Substitutions in a nanobody designed against a bacterial putative pterin-4-alpha-carbinolamine dehydratase

The starting design is a 115-residue nanobody (VHH) modelled against a putative pterin-4-alpha-carbinolamine dehydratase from bacteria. Its three complementarity-determining regions (CDRs) rest on a patch of target helices and neighbouring loops. All structures and binding outcomes described here are computed, and none is measured.

Target sequence: MSELKEKHCTPCKKETTPLNAEEIKHFKKKINEDWKVVDDKKIRKSFSVKDFNAAIAFAQKIAVLADEEDHHPDLGVHYGSVEVEISTHNIGGLSPNDFILAAKIDAI

Starting binder sequence: QLQLVESGGGLVQAGGSMRLSCAASRNIDEMIVGWHRQAPGKQRELVAKILNDILNYADSVKGRFTISRDNTKNTVYLQMNSLKVEDTAVYYCAAQVVGETGDYWGQGTQVTVSS

Folding the sequences together gives this model.
């Protein structure tokens, strides 16, 4: 459960095969249950926070982490929430890196 | 840091069977280990892959090939049944280790299916 947060994202080569549905289920068990799988190509979770300033502060913590891992999510910053969406664009789907980043975000 | 050694290739008649082995230099838990093949003049293609107990097969081999593993030997197997001439290729073992850069590849083993 916490083992993914201790790993580091690594570059995916273009020829890397995206995770299939069963592999996605395997890695999803290792992150918070509130993450949703979208079309087997991305994962998405909304994080509740107190207000807009808290949303910005949380997004900044995510940004630091994403730069450290060189793996970057898409963020929606709203009053009271931050929506996080992660995928591996160069392979057109999901890789273990997406779940590593998700696990690290869960642990913020 | 990971070594993969394929074995078991050779010549077989169409309709026959063959088993390939891929021995890893360390434990294969949580690794995506797979077999790829490359026929002359064609692109390398995924044949089958295994992640723990999760199996995945190319459509062209479903029902004929079986991937499995033996964790005590750090070995992944490809059982190939009902072989066809079009299965002739160099077969490569490859592994993707979560959190490590790049894929690891074996040197390949030739499988030749004669009619």
């Amino acid at each position: 459960m916490s083992e993914l947060k201790e790993k580091h994202c690594t570059p995916c080569k273009k020829e890397t095969t995206p995770l299939n549905a069963e592999e996605i289920k395997h890695f999803k068990k290792k992150i918070n249950e509130d993450w949703k799988v979208v079309d087997d190509k991305k994962i998405r979770k909304s994080f509740s926070v107190k207000d807009f300033n808290a949303a910005i502060a949380f997004a900044q913590k995510i940004a630091v982490l994403a730069d450290e891992e060189d793996h970057h999510p898409d963020l929606g910053v709203h009053y009271g929430s931050v929506e996080v969406e992660i995928s591996t664009h160069n392979i057109g789907g999901l890789s273990p890196n997406d779940f590593i980043l998700a696990a690290k975000i869960d642990a913020i | 840091q990971l070594q993969l050694v394929e074995s078991g290739g050779g010549l077989v008649q169409a309709g026959g069977s063959m088993r390939l082995s891929c021995a890893a230099s360390r434990n294969i838990d949580e690794m995506i280990v797979g077999w790829h093949r490359q026929a002359p003049g064609k692109q390398r293609e995924l044949v089958a892959k295994i992640l723990n107990d999760i199996l995945n097969y190319a459509d062209s081999v479903k029902g004929r090939f079986t991937i499995s593993r033996d964790n005590t030997k750090n070995t992944v197997y490809l059982q190939m049944n009902s072989l066809k001439v079009e299965d002739t290729a160099v077969y490569y073992c490859a592994a993707q280790v979560v959190g490590e850069t790049g894929d690891y590849w074996g040197q390949g083993t030739q499988v030749t299916v004669s009619s």

Residues are numbered sequentially along each chain, without an antibody numbering scheme. In CDR1, binder E30 forms a hydrogen bond with target H26 and a salt bridge with target K30. In CDR2, binder K49 lies against target E23 and pairs with its charge, while binder L51 rests on target E23, H26 and F27, and binder I54 on target E22, E23 and H26. All of these target residues are helical. In CDR3, binder V98 sits among target K7, F27, P96 and I100, and binder E100 makes a backbone hydrogen bond to target T10. Each variant is made from, and compared with, the best design so far, called the template.

The first variant combines V98E and T101Q in CDR3. Binder V98 contacts target K7, F27, P96 and I100, whereas T101 only grazes target T10 and P11. With both substitutions, the complex is predicted to form less readily, and the template is kept. The variant cannot be placed reliably on the target. A carboxylate may be poorly suited to the largely nonpolar surroundings of position 98, but the effects of the two changes cannot be separated.

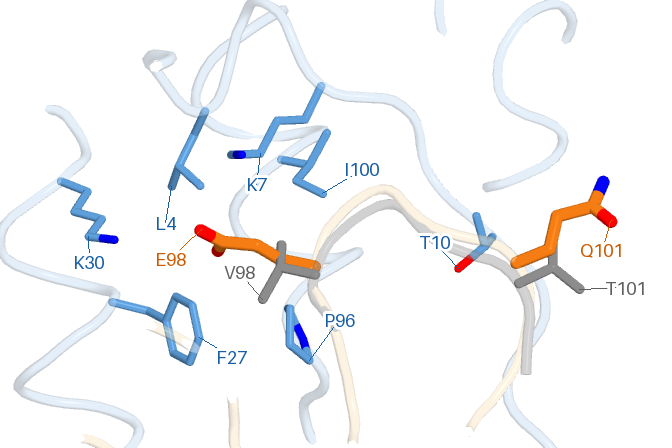
Binder V98E and T101Q near target K7, T10, F27, P96 and I100, with old side chains in gray, new ones in orange and target residues in blue. Each close-up shows one of several predicted models, with close polar atoms joined by dashes; the discussion ignores those that don't recur across predictions.

Q96Y replaces a CDR3 glutamine that lightly touches target T16 and P96. Predicted binding improves, and Q96Y enters the template. The tyrosine packs against target P96. Aromatic rings often associate well with proline rings, which probably makes a marginal contact into a useful one.

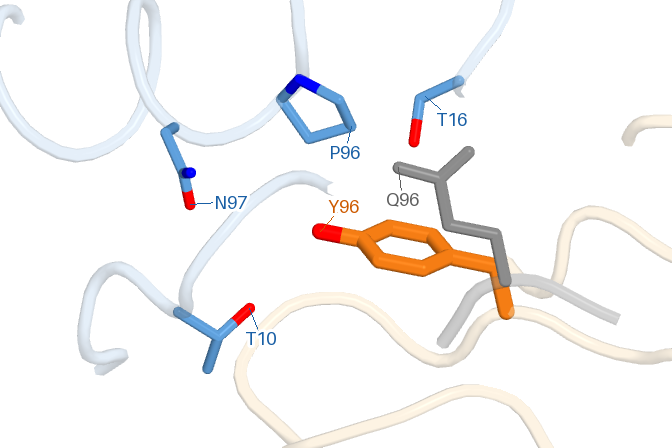
Binder Q96Y with target T10, T16, P96 and N97.

I54W replaces the CDR2 isoleucine lying against target E22, E23 and H26. The substitution is computed to be strongly affinity-reducing, so I54 stays. No dependable binding arrangement emerges, possibly because the indole is too large to fit against the helix without displacing the rest of CDR2.

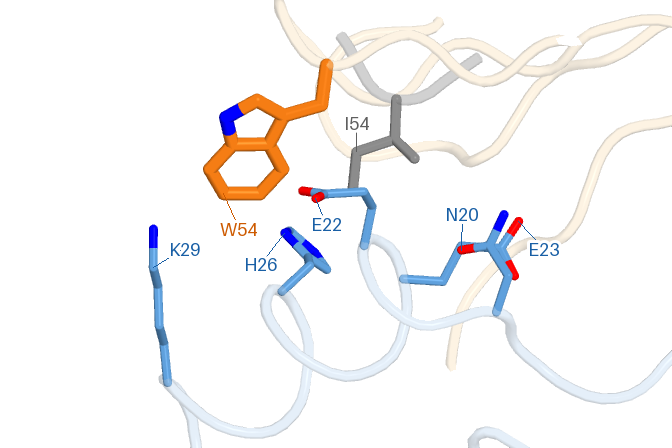
Binder I54W with target N20, E22, E23, H26 and K29.

G99Q adds a side chain where a CDR3 glycine skims target H8, T10 and I100. If the binder takes this substitution, the complex is expected to form far less readily, and the template keeps glycine. The variant's position on the target is uncertain. There may be little room for a side chain here, or the loop may need backbone angles that glycine adopts most easily.

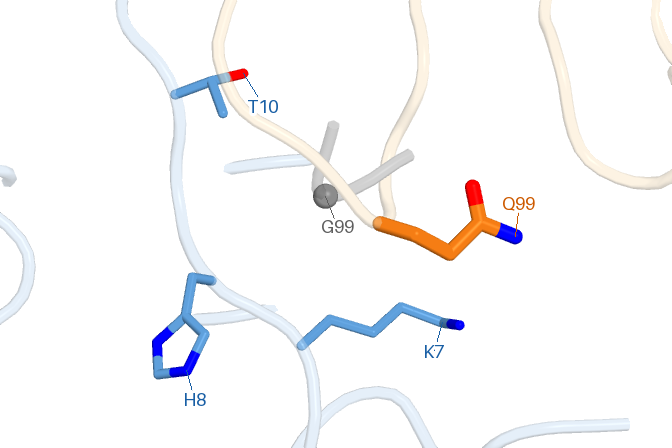
Binder G99Q with target K7, H8 and T10.

V98L lengthens the binder side chain that meets target K7, F27, P96 and I100. Modelled binding suffers, and the substitution is not retained. Leucine touches the same target residues as valine, so the contacts do not explain the loss. One possibility is that this site prefers a more compact residue.

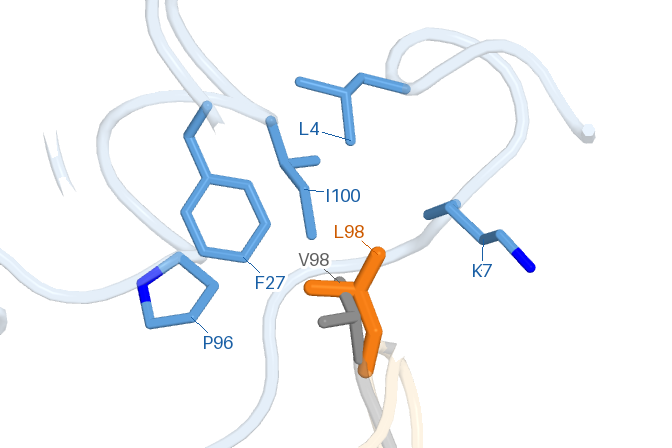
Binder V98L with target L4, K7, F27, P96 and I100.

The next variant pairs N56S in CDR2 with V98P in CDR3. Binder N56 just reaches target N20, and V98 lies against target K7, F27, P96 and I100. The pair is predicted to be strongly affinity-enhancing, and both substitutions join the template. Serine remains in faint contact with target N20, while proline packs against a narrower patch, target F27 and P96. Added contact therefore does not account for the gain. Proline may hold CDR3 in a favorable shape, but this variant cannot assign the benefit to either change.

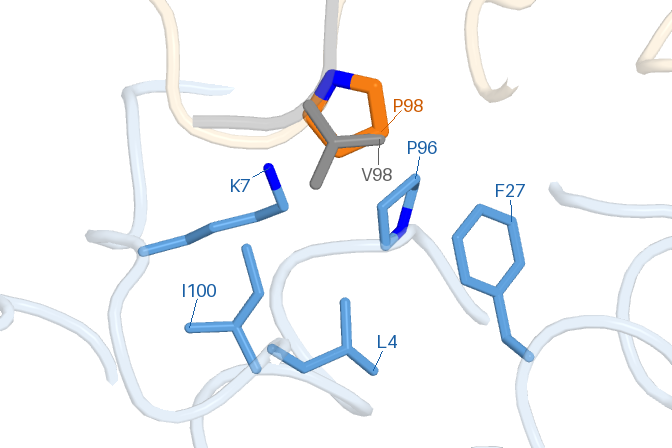
Binder V98P with target L4, K7, F27, P96 and I100.

K49R exchanges the CDR2 lysine that forms a salt bridge with target E23 for another basic residue. With arginine, the complex is predicted to form more readily, and K49R is carried forward. The new residue keeps the salt bridge, rests against target T17 and hydrogen-bonds to the backbone of target T17 and P18. Its longer reach and multiple hydrogen-bond donors probably let it engage the helix and the adjoining loop at once.

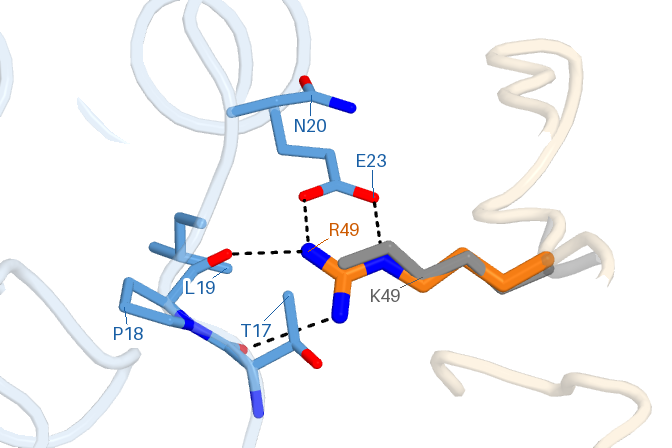
Binder K49R with target T17, P18, L19, N20 and E23.

S56Y places an aromatic ring where the binder's serine brushes target N20 and E23. Computed binding suffers, and S56 remains. Tyrosine makes only glancing contact with target N20, suggesting that its extra bulk finds no complementary surface at this edge of the interface.

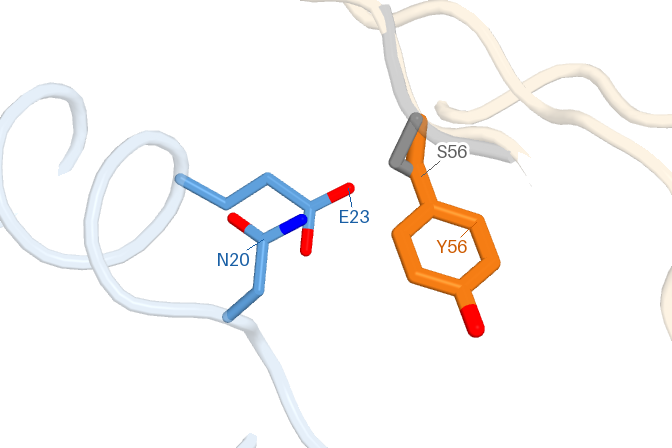
Binder S56Y with target N20 and E23.

E30K reverses the charge of the CDR1 residue that hydrogen-bonds to target H26 and pairs with target K30. The change is predicted to be strongly affinity-reducing and is set aside. The model gives no reliable placement for this binder. The likely cause is that an attractive ion pair is replaced by two lysines that repel each other.

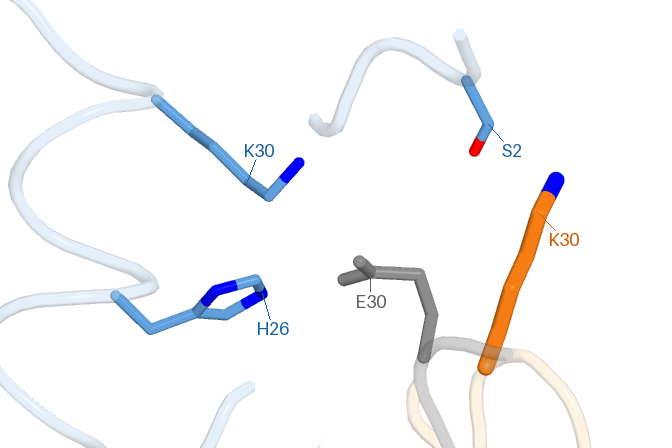
Binder E30K with target S2, H26 and K30.

S56N restores the starting residue in place of the serine that lightly contacts target N20 and E23. With this reversion, the complex is expected to form less readily, so serine is kept. Asparagine gains a hydrogen bond to target E23, but binder L51 loses its packing against that same residue. Together with S56Y, this suggests that a small side chain at position 56 best accommodates the surrounding interactions. It also shows that serine has a predicted benefit of its own, at least alongside binder R49.

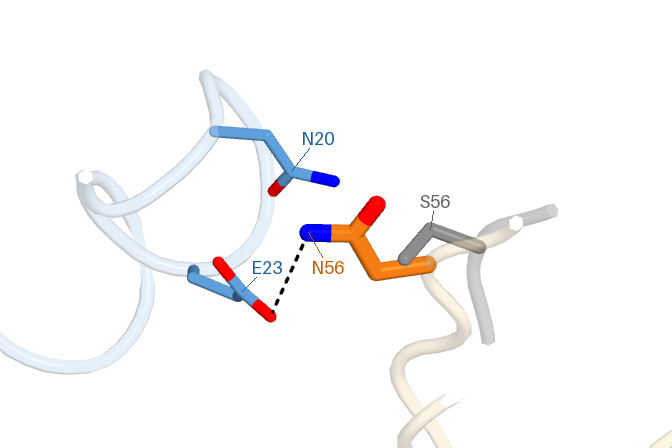
Binder S56N with target N20 and E23.

G99T puts a small, branched residue in place of the CDR3 glycine that grazes target K7, H8, T10 and I100. Predicted binding suffers greatly, and the template is unchanged. Threonine presses against target K7, while the adjacent binder P98 loses its packing with target F27. As with glutamine, a side chain at this position seems to crowd or reshape the loop.

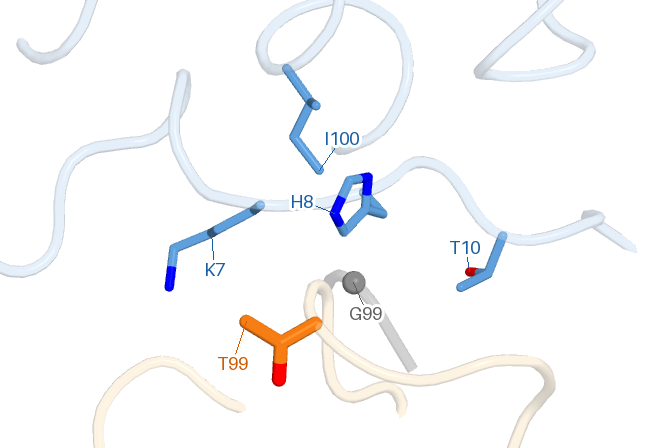
Binder G99T with target K7, H8, T10 and I100.

T101S removes a methyl group from a CDR3 residue in marginal contact with target T10. The substitution is computed to be roughly affinity-neutral, and the template retains threonine. Serine touches target T10 just as lightly, so the methyl group appears to contribute little.

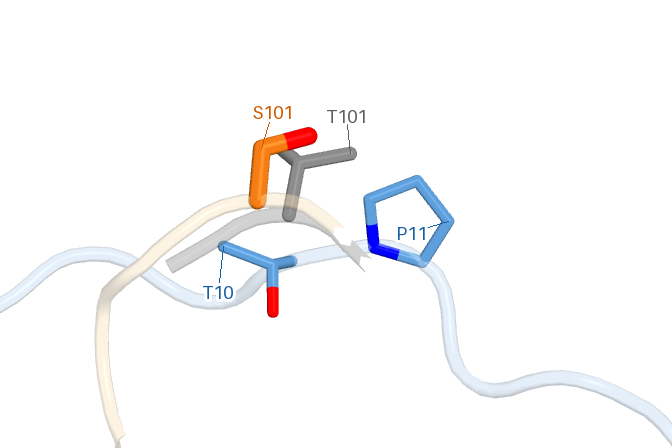
Binder T101S with target T10 and P11.

R49L replaces the binder arginine that pairs with target E23, lies against target T17 and bonds to the backbone of T17 and P18. If leucine takes its place, the complex is predicted to form far less readily, and R49 stays. No well-defined complex is obtained. Leucine has neither a charge nor side-chain hydrogen-bond donors, so it presumably cannot satisfy this polar site.

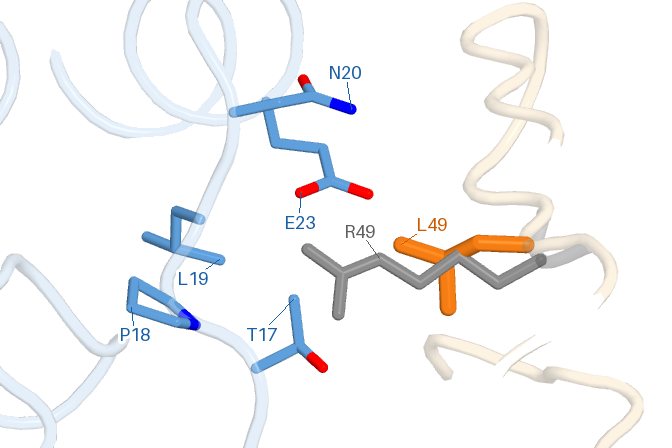
Binder R49L, superimposed on the template's pose, with target T17, P18, L19, N20 and E23.

D103S removes a negative charge from a CDR3 position that has no persistent contact with the target. Modelled binding is essentially unaffected, and D103 is retained. Serine likewise makes no lasting contact, consistent with a position outside the working interface.

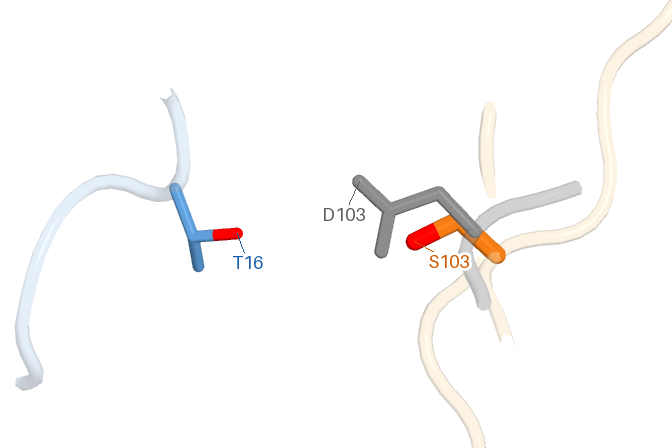
Binder D103S with target T16.

T101I introduces a larger, nonpolar residue where the binder's threonine just reaches target T10. It is predicted to be about affinity-neutral and is not adopted. Isoleucine does pack against target T10, but the closer contact brings no evident advantage. Since serine also performs like threonine, this position is probably peripheral.

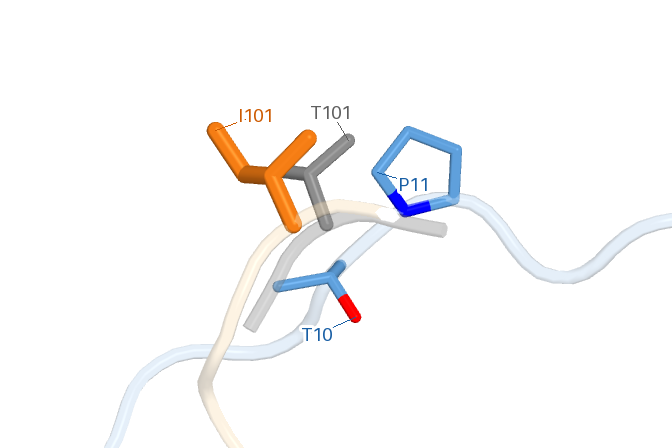
Binder T101I with target T10 and P11.

G102K gives a long, charged side chain to a CDR3 position with no stable target contact. With lysine there, the complex is expected to form less readily, and glycine remains. Lysine makes no stable contact either, so the contacts leave the result unexplained. An indirect effect on the shape of the loop is possible.

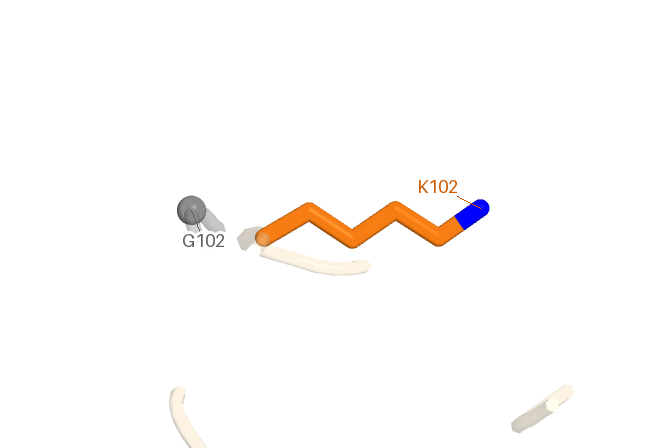
Binder G102K, with no target residue near enough to be drawn.

R49H substitutes histidine for the arginine that links target E23 with target T17 and P18. Computed binding suffers severely, and arginine is kept. Histidine lies against target E23 and hydrogen-bonds to it, but the salt bridge and the loop contacts are gone. It is probably too short to span the site, and it is mostly uncharged at neutral pH.

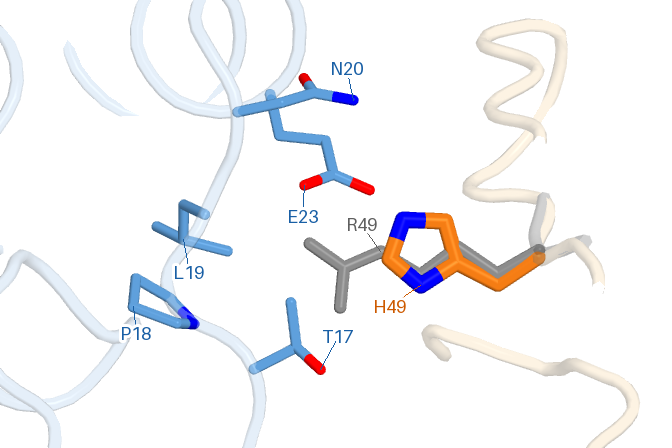
Binder R49H with target T17, P18, L19, N20 and E23.

R49N places a short, neutral amide at the same binder position, where arginine engages target T17, P18 and E23. The substitution is predicted to be strongly affinity-reducing, and the template stands. Asparagine holds no consistent contact with the target. Taken with the lysine, leucine and histidine results, this suggests that the site calls for length, positive charge and hydrogen-bond donors together.

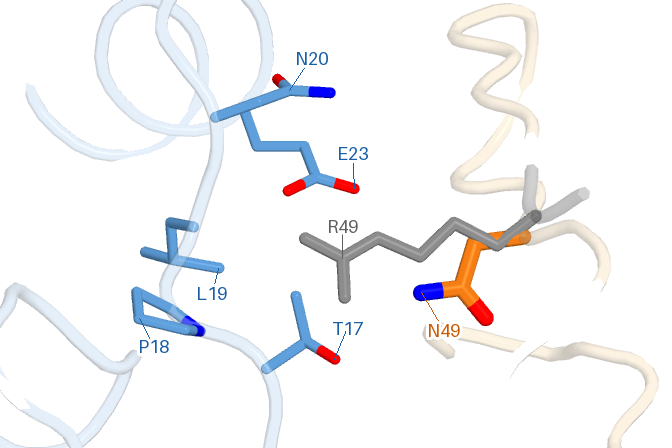
Binder R49N with target T17, P18, L19, N20 and E23.

The best design of the series carries K49R, N56S, Q96Y and V98P. Its predicted binding is far better than that of the starting design, and its interface is modelled with confidence.

Final binder sequence: QLQLVESGGGLVQAGGSMRLSCAASRNIDEMIVGWHRQAPGKQRELVARILNDILSYADSVKGRFTISRDNTKNTVYLQMNSLKVEDTAVYYCAAYVPGETGDYWGQGTQVTVSS

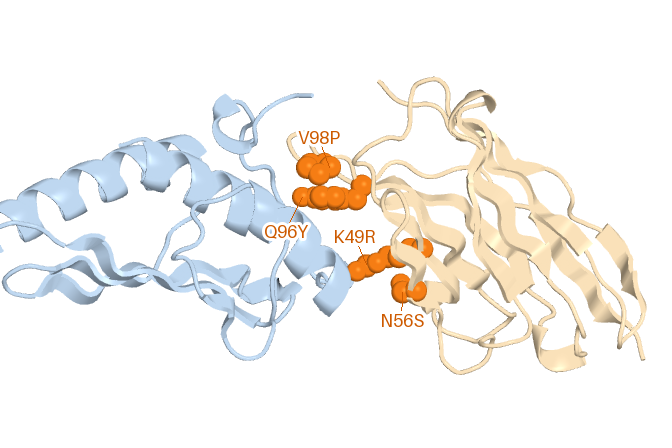
The whole final complex, with the target in pale blue, the binder in pale orange and the side chains that differ from the start as orange spheres.

Along the target's helical face, the predictions favor a binder with complementary charges on either side of aliphatic packing. Binder position 30 suits a glutamate facing target H26 and K30. Position 49 suits an arginine, which pairs with target E23 while reaching the backbone of target T17 and P18. Binder L51 and I54 cover the helix around target E22, E23, H26 and F27, and framework residue L46 rests on target T17, although L46 and L51 are not varied in this series. At binder position 56, a small serine is preferred to asparagine or tyrosine.

In CDR3, the predictions favor a tyrosine at binder position 96 against target P96, a compact nonpolar residue at 98 against target F27 and P96, and glycine at 99. The best design has proline at 98, though that substitution is never assessed alone. Binder E100 contributes a backbone hydrogen bond to target T10. Binder position 101 tolerates serine or isoleucine and 103 tolerates serine, whereas 102 does better with glycine than with lysine.

The predictions weigh most heavily against reversing the charge at binder position 30, using a shorter, uncharged residue at 49, placing a bulky tryptophan at 54 or adding a side chain at 99. They also caution against judging a substitution by a new contact alone, since at positions 56 and 99 a gained contact comes with the loss of another binder residue's packing and with weaker predicted binding.